Fitting an antibody to chlorite dismutase

How do you grip a surface where greasy side chains sit beside acids, histidines and exposed backbone? That is the problem at this site on chlorite dismutase from Hyphomicrobiales. An antibody Fv has to cover the nonpolar parts while finding partners for the polar groups it buries.

Target: MPSHDNDNVTPVIFRACTFKEPEGRAAEITAVFPAELGAYDANTMSCYAHLGQHGICDVGWYIRTRPATPEEYADLKRELEAAPFGYRFKVYDRMQPWMRTARLAQERSLRGRGA

Starting Fv: VH: EVQLLESGGGLVQPGGSLRLSCAASGFTIIGHDMAWVRQAPGKGLEWVSLLFNLRNITYYADSVKGRFTISRDNSKNTLFLQMNRLRVEDTAVYFCVRLSYSIYPYFELWGRGTLVTVSS VL: DIQMTQSPSTLSASVGDRVTMTCRASQTVSSYLAWYQQKPGKAPKLLIYQASTLQSGIPSRFSGSGSGTEFTLTISSLQPDDVATYYCQQYYKLYTFGLGTKVEIK

A model of the two together, with the target as the first chain:
């Protein structure tokens, strides 16, 4: 198991991206970790699209997407819950203010360590 | 100037170990995901390992899984690749790379490479 | 997993020629394809990402197109500085590179 804390529940929002797809194709599904800083900018968030692909997204992308339905994200959620990741999720359908506050705190911590 | 500088390559016998280093300058690695890519002499490119730095999540190609370990020291702004139980087929130039800020990250910045030769 | 096939393996052309090379994926990679240029003894350099987006600082004579399984890199007017090996890479499901297309001047 990669996790050492079984009580660690990870907030997640599953998003469907349809604005790049040709008509009739299934939406691309992305797991967004809205309380996790993606880069050195609180407008970025950690994300995961599918097997082996943790990435970084931003709020500009996020607002262009829609919430994914439980049917749409089921396979991705199962993938992330399985080894080696072992996530335990709390699934949200929309961004909460405390999530940005958490990212801002993380950003300040990184800058203070470099300042 | 933003750059990546690899070191630690050299000649090693099969079964041996080496530790590669990649020093970043012009940016701090803690805010970036990083990877190692290798190229055997006269051959194409093969990704080796991937580090999602903030989460400290690591990925490995099947060919090196269990033998290689990617790591970093953020205070030294340096990425590492520990290579154990080396084989002749691990002979390659090893490149340190920085991943893009993207949902599907690609390799946006490459170091100069360091040569590892595994030979008896 | 996802195999990347480049063609041709070697391409000879004259300065000023329009040069096109192709990259085929064994399954869809959507638009998550990058092109890299590598000169002998040097590191690869990113040219194009997301199939068609030109990286900052890359000359506009380079262009990319395609989606799904079929992709092309085009050099509109070949220059001596473009002598290199060109690699495609999918980044849809981990990372796989093609074997490269070596471009030479006649």
């Amino acid at each position: 198991m990669p996790s050492h804390d079984n009580d660690n529940v990870t907030p997640v929002i599953f998003r469907a991206c349809t604005f790049k797809e040709p008509e009739g194709r299934a939406a691309e599904i992305t797991a967004v970790f809205p309380a996790e800083l993606g880069a050195y900018d609180a407008n970025t968030m950690s994300c995961y699209a599918h097997l082996g692909q943790h990435g970084i997204c931003d709020v500009g992308w996020y607002i262009r997407t829609r919430p994914a339905t439980p049917e749409e994200y089921a396979d991705l959620k199962r993938e992330l819950e399985a080894a080696p990741f072992g996530y335990r999720f709390k699934v949200y359908d929309r961004m909460q203010p405390w999530m940005r506050t958490a990212r801002l705190a993380q950003e300040r911590s990184l800058r203070g360590r470099g300042a | 100037e933003v750059q990546l500088l690899e070191s630690g390559g050299g000649l090693v016998q099969p079964g041996g170990s080496l530790r590669l280093s990649c020093a970043a300058s012009g940016f701090t690695i803690i805010g970036h995901d990083m990877a190692w890519v290798r190229q055997a002499p006269g051959k194409g490119l093969e990704w080796v390992s991937l580090l999602f730095n903030l989460r400290n999540i690591t990925y490995y190609a099947d060919s090196v899984k269990g033998r290689f370990t990617i790591s970093r020291d953020n205070s030294k702004n340096t990425l590492f690749l520990q290579m154990n139980r080396l084989r002749v087929e691990d002979t390659a130039v090893y490149f340190c790379v920085r991943l893009s800020y993207s949902i599907y990250p690609y390799f946006e910045l490459w170091g100069r490479g360091t040569l590892v030769t595994v030979s008896s | 997993d996802i195999q990347m096939t480049q063609s041709p393996s070697t391409l000879s052309a004259s300065v000023g020629d329009r040069v096109t090379m192709t990259c085929r994926a064994s399954q869809t990679v959507s638009s998550y394809l990058a092109w890299y240029q590598q000169k002998p003894g040097k590191a690869p350099k990113l040219l194009i990402y997301q199939a068609s987006t030109l990286q900052s600082g890359i000359p506009s004579r380079f262009s990319g197109s395609g989606s799904g399984t079929e992709f092309t890199l085009t050099i509109s007017s070949l220059q001596p500085d473009d002598v290199a090996t060109y690699y495609c890479q999918q980044y849809y499901k981990l990372y796989t590179f093609g074997l490269g297309t070596k471009v030479e001047i006649k």

The structures and binding effects described here are all computed, and nothing has been measured. H: and L: mark the binder's heavy and light chains, unprefixed residues belong to the target, and numbering runs sequentially along each chain. Each design is built on the running best and compared with it.

Problem: What happens with H:Tyr101 to Gln and L:Thr53 to Asn?

Solution: The pair is predicted to improve binding, and becomes the running best. In CDR-H3, the tyrosine rests against Ala39 and Ile56, while glutamine keeps only Ile56. L:53 has no lasting target contact either way, so the contacts leave the gain unexplained.

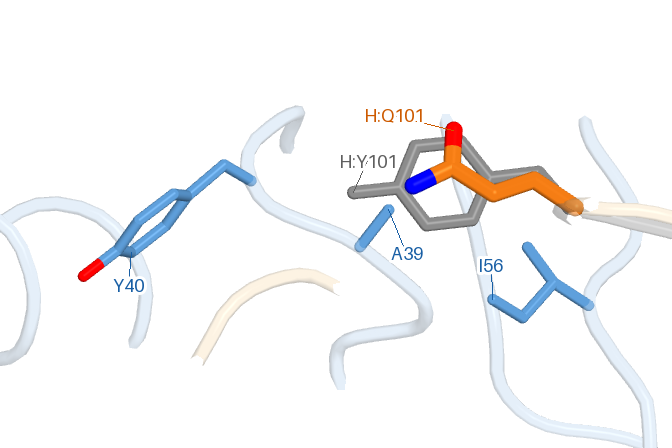
H:Tyr101 to Gln near Ala39, Tyr40 and Ile56, with the old side chain gray, the new one orange and target residues blue. Throughout, dashed lines are the polar contacts of just the one model drawn; the text goes by what most predictions agree on, which may be fewer bonds.

Problem: How does the binder fare with H:Arg55 to Gly and H:Ser102 to Ile?

Solution: The modelled interaction gets weaker, and both swaps are dropped. Glycine gives up the CDR-H2 arginine's salt bridge to Glu36 and hydrogen bond to Tyr87, a likely cost. H:102 keeps its backbone bond to Ile56, though L:Tyr92 loses its own to His50.

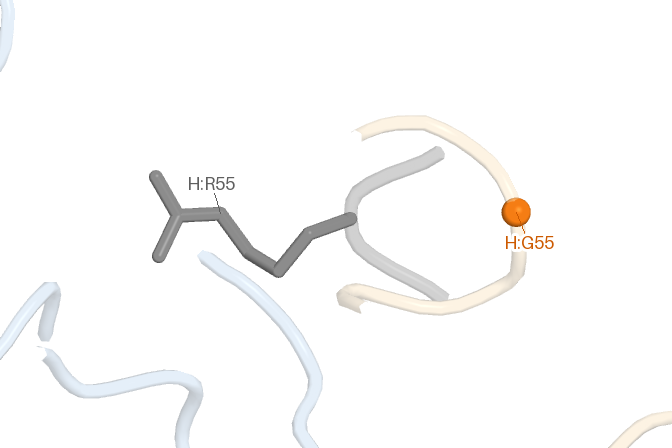
H:Arg55 to Gly, with the old binder laid onto the new pose and no target residue close enough to draw.

Problem: What about H:Asp33 to Tyr with L:Ser30 to Gly?

Solution: This design underperforms in silico and is set aside. Aspartate only grazes Ile56, whereas tyrosine lies along His54, Gly55 and Ile56 and hydrogen-bonds to the Gly55 backbone. But glycine lacks the hydroxyl that bonds to Glu28, and L:Tyr92 again loses its bond to His50. Those losses may outweigh the added surface.

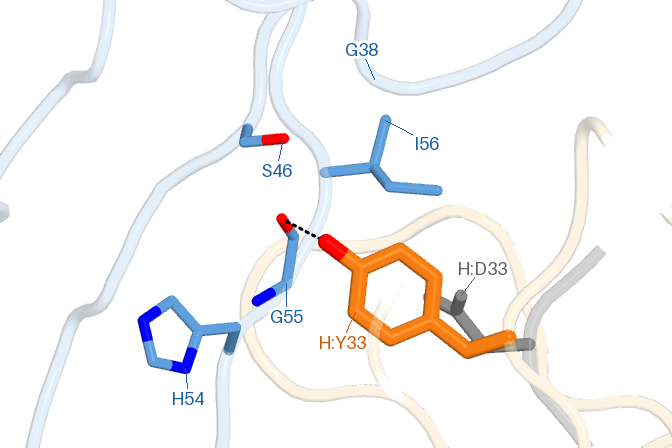
H:Asp33 to Tyr beside His54, Gly55 and Ile56.

Problem: Where do H:Arg55 to Ser and H:Gln101 to Asp lead?

Solution: They are predicted to impair binding severely, and are discarded. No reliable pose emerges, so new contacts cannot be read. Serine cannot replace arginine's salt bridge to Glu36, and aspartate would bring a charge near nonpolar Ile56. Either could contribute.

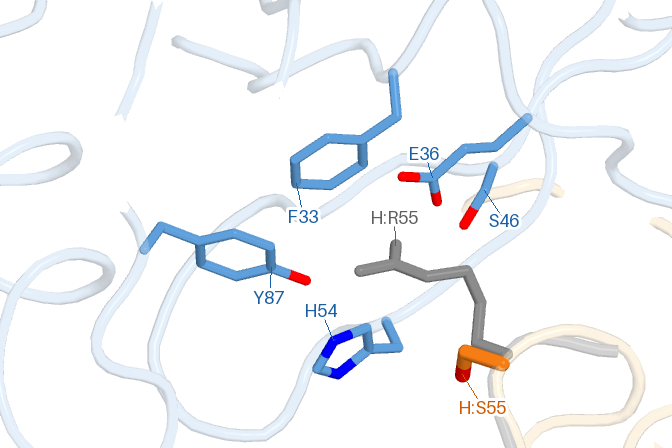
H:Arg55 to Ser, laid onto the earlier design's pose near Glu36 and Tyr87.

Problem: What follows from H:Leu54 to Phe and H:Pro105 to Ser?

Solution: The modelled interaction gets stronger, making this the running best. Leucine touches Leu37, Ala39 and Leu110; phenylalanine instead settles among Phe33, Glu36, Ser46 and Tyr87, where aromatic neighbours plausibly suit its ring. H:105 trades proline's contact with His54 and Gly55 for a backbone hydrogen bond to Gln53. Nearby, L:Leu94 moves its backbone bond from Gln53 to Leu51, and L:Tyr95 picks up Gln53. The credit cannot be divided between the swaps.

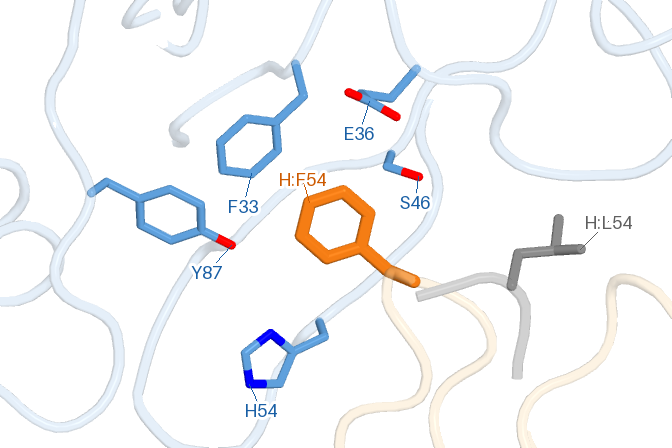
H:Leu54 to Phe among Phe33, Glu36, Ser46 and Tyr87, with the old binder laid onto the new pose.

Problem: What do H:Tyr59 to Phe and H:Gln101 to Glu do?

Solution: The result is expected to be a much weaker binder and is not kept. Without its hydroxyl, H:59 loses the hydrogen bond to His54, though the ring stays on Leu51 and Gly52 and reaches Phe85. Glutamate still touches Ile56, but like the earlier aspartate it adds a negative charge that may be costly to bury.

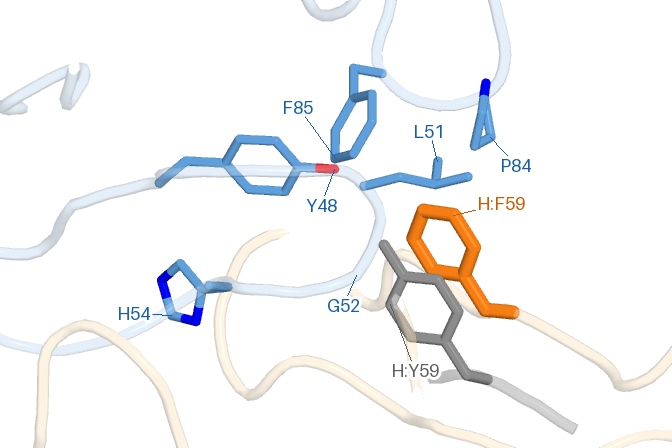
H:Tyr59 to Phe near Leu51, Gly52, His54 and Phe85.

Problem: How do H:Ile103 to Tyr and L:Tyr32 to His play out?

Solution: Together they are predicted to weaken binding sharply, so the running best stands. Isoleucine nestles against Cys47, Cys57 and Trp61. Tyrosine gains a hydrogen bond to Thr30 but leaves Cys57. Histidine loses L:Tyr32's hold on Glu28, and the L:Ser30 bond to Glu28 and H:Arg55 salt bridge vanish too. The bulkier ring at H:103 may be shifting the whole fit.

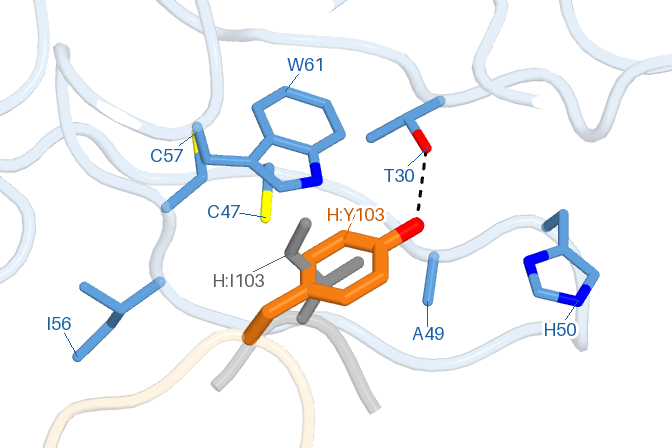
H:Ile103 to Tyr among Thr30, Cys47, Cys57 and Trp61.

Problem: What comes of H:Ser102 to Ala and L:Tyr92 to Arg?

Solution: This design underperforms badly in silico and is dropped. Alanine preserves the backbone bond to Ile56. In CDR-L3, arginine forms a salt bridge with Glu28 but abandons tyrosine's packing and backbone bond with His50, while L:Ser30 lets go of Glu28. The new charge pair seems a poor trade.

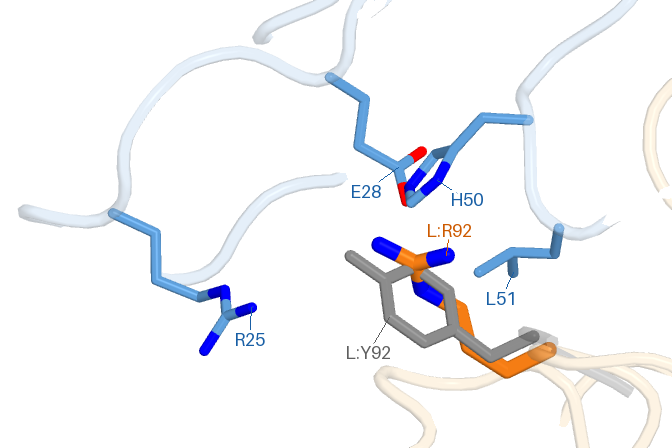
L:Tyr92 to Arg near Glu28, His50 and Leu51.

Problem: What is the effect of H:Tyr104 to Lys and H:Ser105 to Asp?

Solution: The modelled interaction gets far weaker, and neither swap stays. Tyrosine's broad ring covers Ala49, His50 and Gln53, while slender lysine retains only Ala49. Aspartate loses the backbone bond to Gln53 and merely brushes that strand. Charged residues appear to cover this patch poorly.

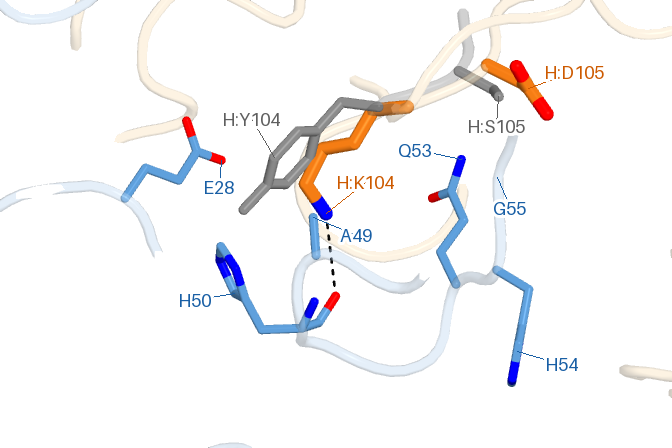
H:Tyr104 to Lys and H:Ser105 to Asp near Ala49, His50 and Gln53.

Problem: How does the interface respond to L:Tyr91 to Glu and L:Tyr95 to Ile?

Solution: Binding is predicted to be strongly impaired, and the pair is rejected. Both tyrosines hydrogen-bond to Gln53, L:Tyr91 through its backbone. Glutamate hardly reaches Gln53, and isoleucine has no side-chain group for such a bond. CDR-H3 also slips off Cys57 and Ala49, suggesting that these rings help seat the neighbouring loop.

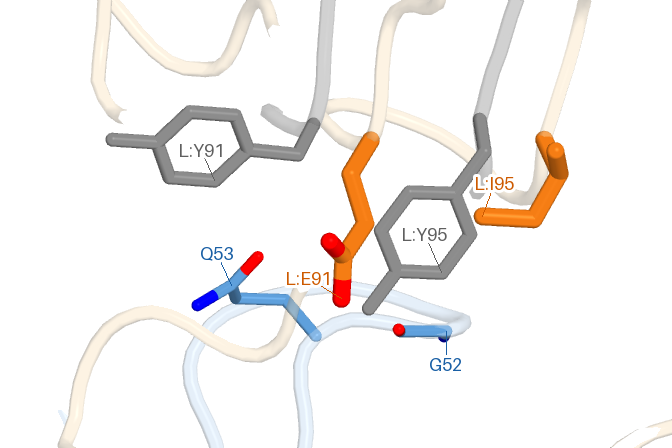
L:Tyr91 to Glu and L:Tyr95 to Ile beside Gly52 and Gln53.

Problem: What if the swaps are H:Phe54 to Gly and L:Tyr32 to Met?

Solution: This is expected to be a far weaker binder, and it goes no further. Its pose is too uncertain to interpret. The swaps remove the ring beside Phe33 and Tyr87 and the hydroxyl that bonds to Glu28, probably loosening both chains' grip.

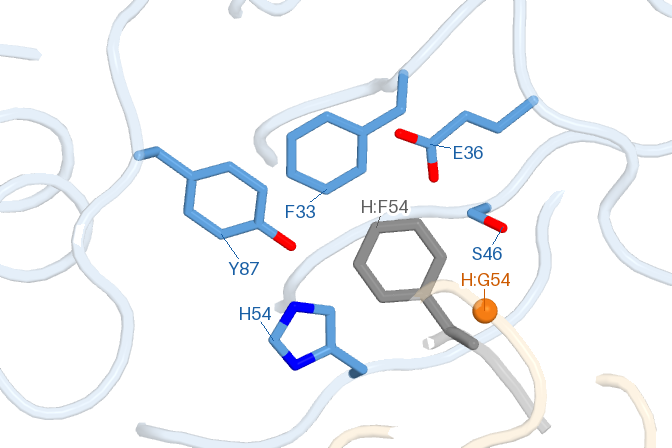
H:Phe54 to Gly near Phe33, Glu36, Ser46 and Tyr87.

Problem: And H:Phe54 to Gly with H:Gln101 to Asn?

Solution: The pair is predicted to weaken binding greatly and is dropped. Asparagine maintains contact with Ile56, but glycine leaves Phe33 and Tyr87 and only skims Glu36 and Ser46. Backbone bonds from H:Ser105 to Gln53 and L:Leu94 to Leu51 also disappear. The missing ring is the likeliest cause, though it is never removed alone.

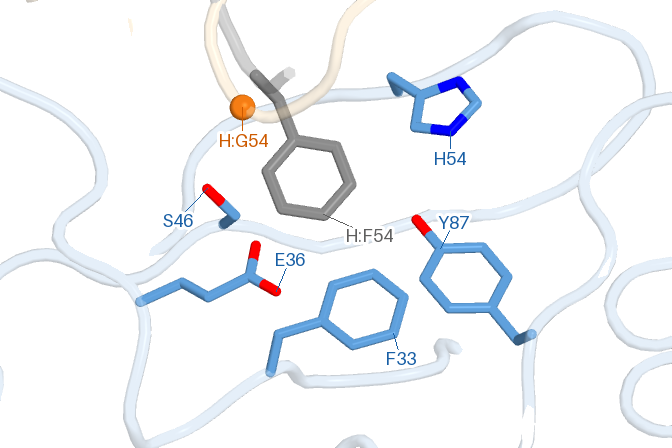
H:Phe54 to Gly, with Phe33, Glu36, His54 and Tyr87 drawn.

Problem: What do H:Thr28 to Phe and H:Phe52 to Ile bring?

Solution: The design underperforms by a wide margin in silico, leaving the running best unchanged. H:28 touches Tyr40 with either side chain. At H:52, isoleucine keeps His54 but loses Gly52, while H:Ile57 leaves His54 and H:Ser105 loses its bond to Gln53. A flat ring may fit this stretch better than a branched chain.

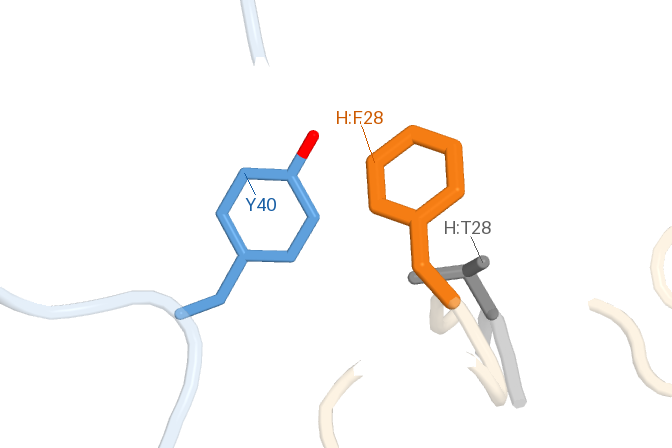
H:Thr28 to Phe beside Tyr40.

Problem: How do H:His32 to Tyr and H:Ile103 to Val compare?

Solution: They are predicted to strengthen binding, and both are kept. H:32 makes no persistent target contact before or after. Valine preserves isoleucine's packing with Cys47, Cys57 and Trp61 and its backbone bond to Ile56. The smaller side chain may sit more easily, but the contacts do not explain the gain.

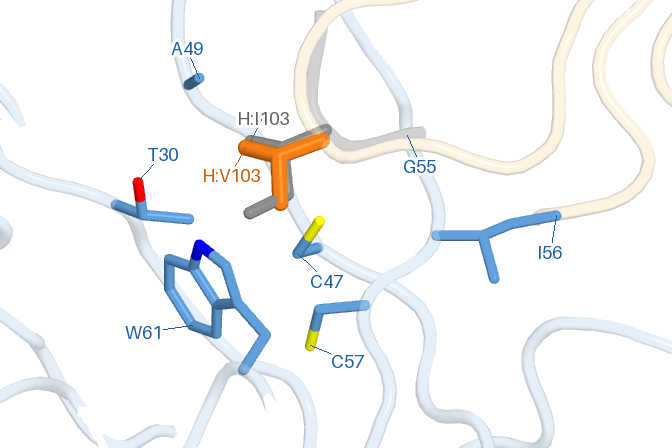
H:Ile103 to Val among Cys47, Ile56, Cys57 and Trp61.

That design is the overall best, carrying H:Tyr32, H:Phe54, H:Gln101, H:Val103, H:Ser105 and L:Asn53. It has a confidently modelled interface and is expected to be a much stronger binder than the start.

Final Fv: VH: EVQLLESGGGLVQPGGSLRLSCAASGFTIIGYDMAWVRQAPGKGLEWVSLLFNFRNITYYADSVKGRFTISRDNSKNTLFLQMNRLRVEDTAVYFCVRLSQSVYSYFELWGRGTLVTVSS VL: DIQMTQSPSTLSASVGDRVTMTCRASQTVSSYLAWYQQKPGKAPKLLIYQASNLQSGIPSRFSGSGSGTEFTLTISSLQPDDVATYYCQQYYKLYTFGLGTKVEIK

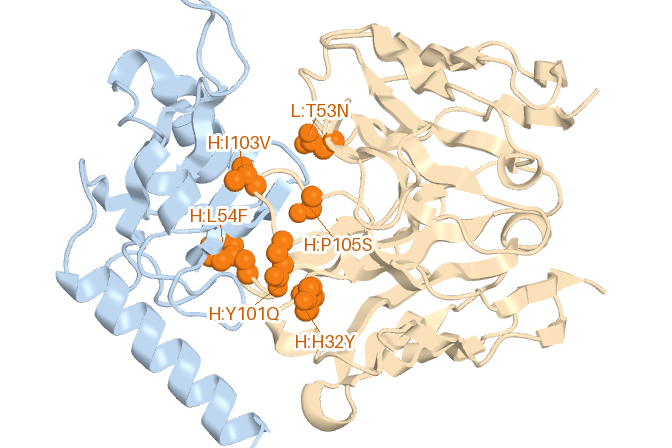
The whole final complex, with the target pale blue, the binder pale orange and side chains that differ from the start as orange spheres.

So what does this target want? The swaps come in pairs, so lessons about single positions are inferences. The predictions favor a CDR-H3 that bonds backbone to backbone with Ile56 through H:102 and H:103, with a compact hydrophobe at H:103 against Cys47, Cys57 and Trp61. Around it they favor neutral glutamine at H:101, tyrosine at H:104 and serine at H:105. In CDR-H2 they favor phenylalanine at H:52 and H:54, arginine at H:55 for Glu36, and tyrosine at H:59 for His54. On the light chain, they favor L:Ser30 and L:Tyr32 for Glu28, L:Tyr92 for His50, L:Leu94 for Leu51, and L:Tyr91 and L:Tyr95 for Gln53.

The predictions argue against acids at H:101 or H:105, a large ring at H:103, tiny residues at H:54 or H:55, and trading established aromatic contacts for a new charge.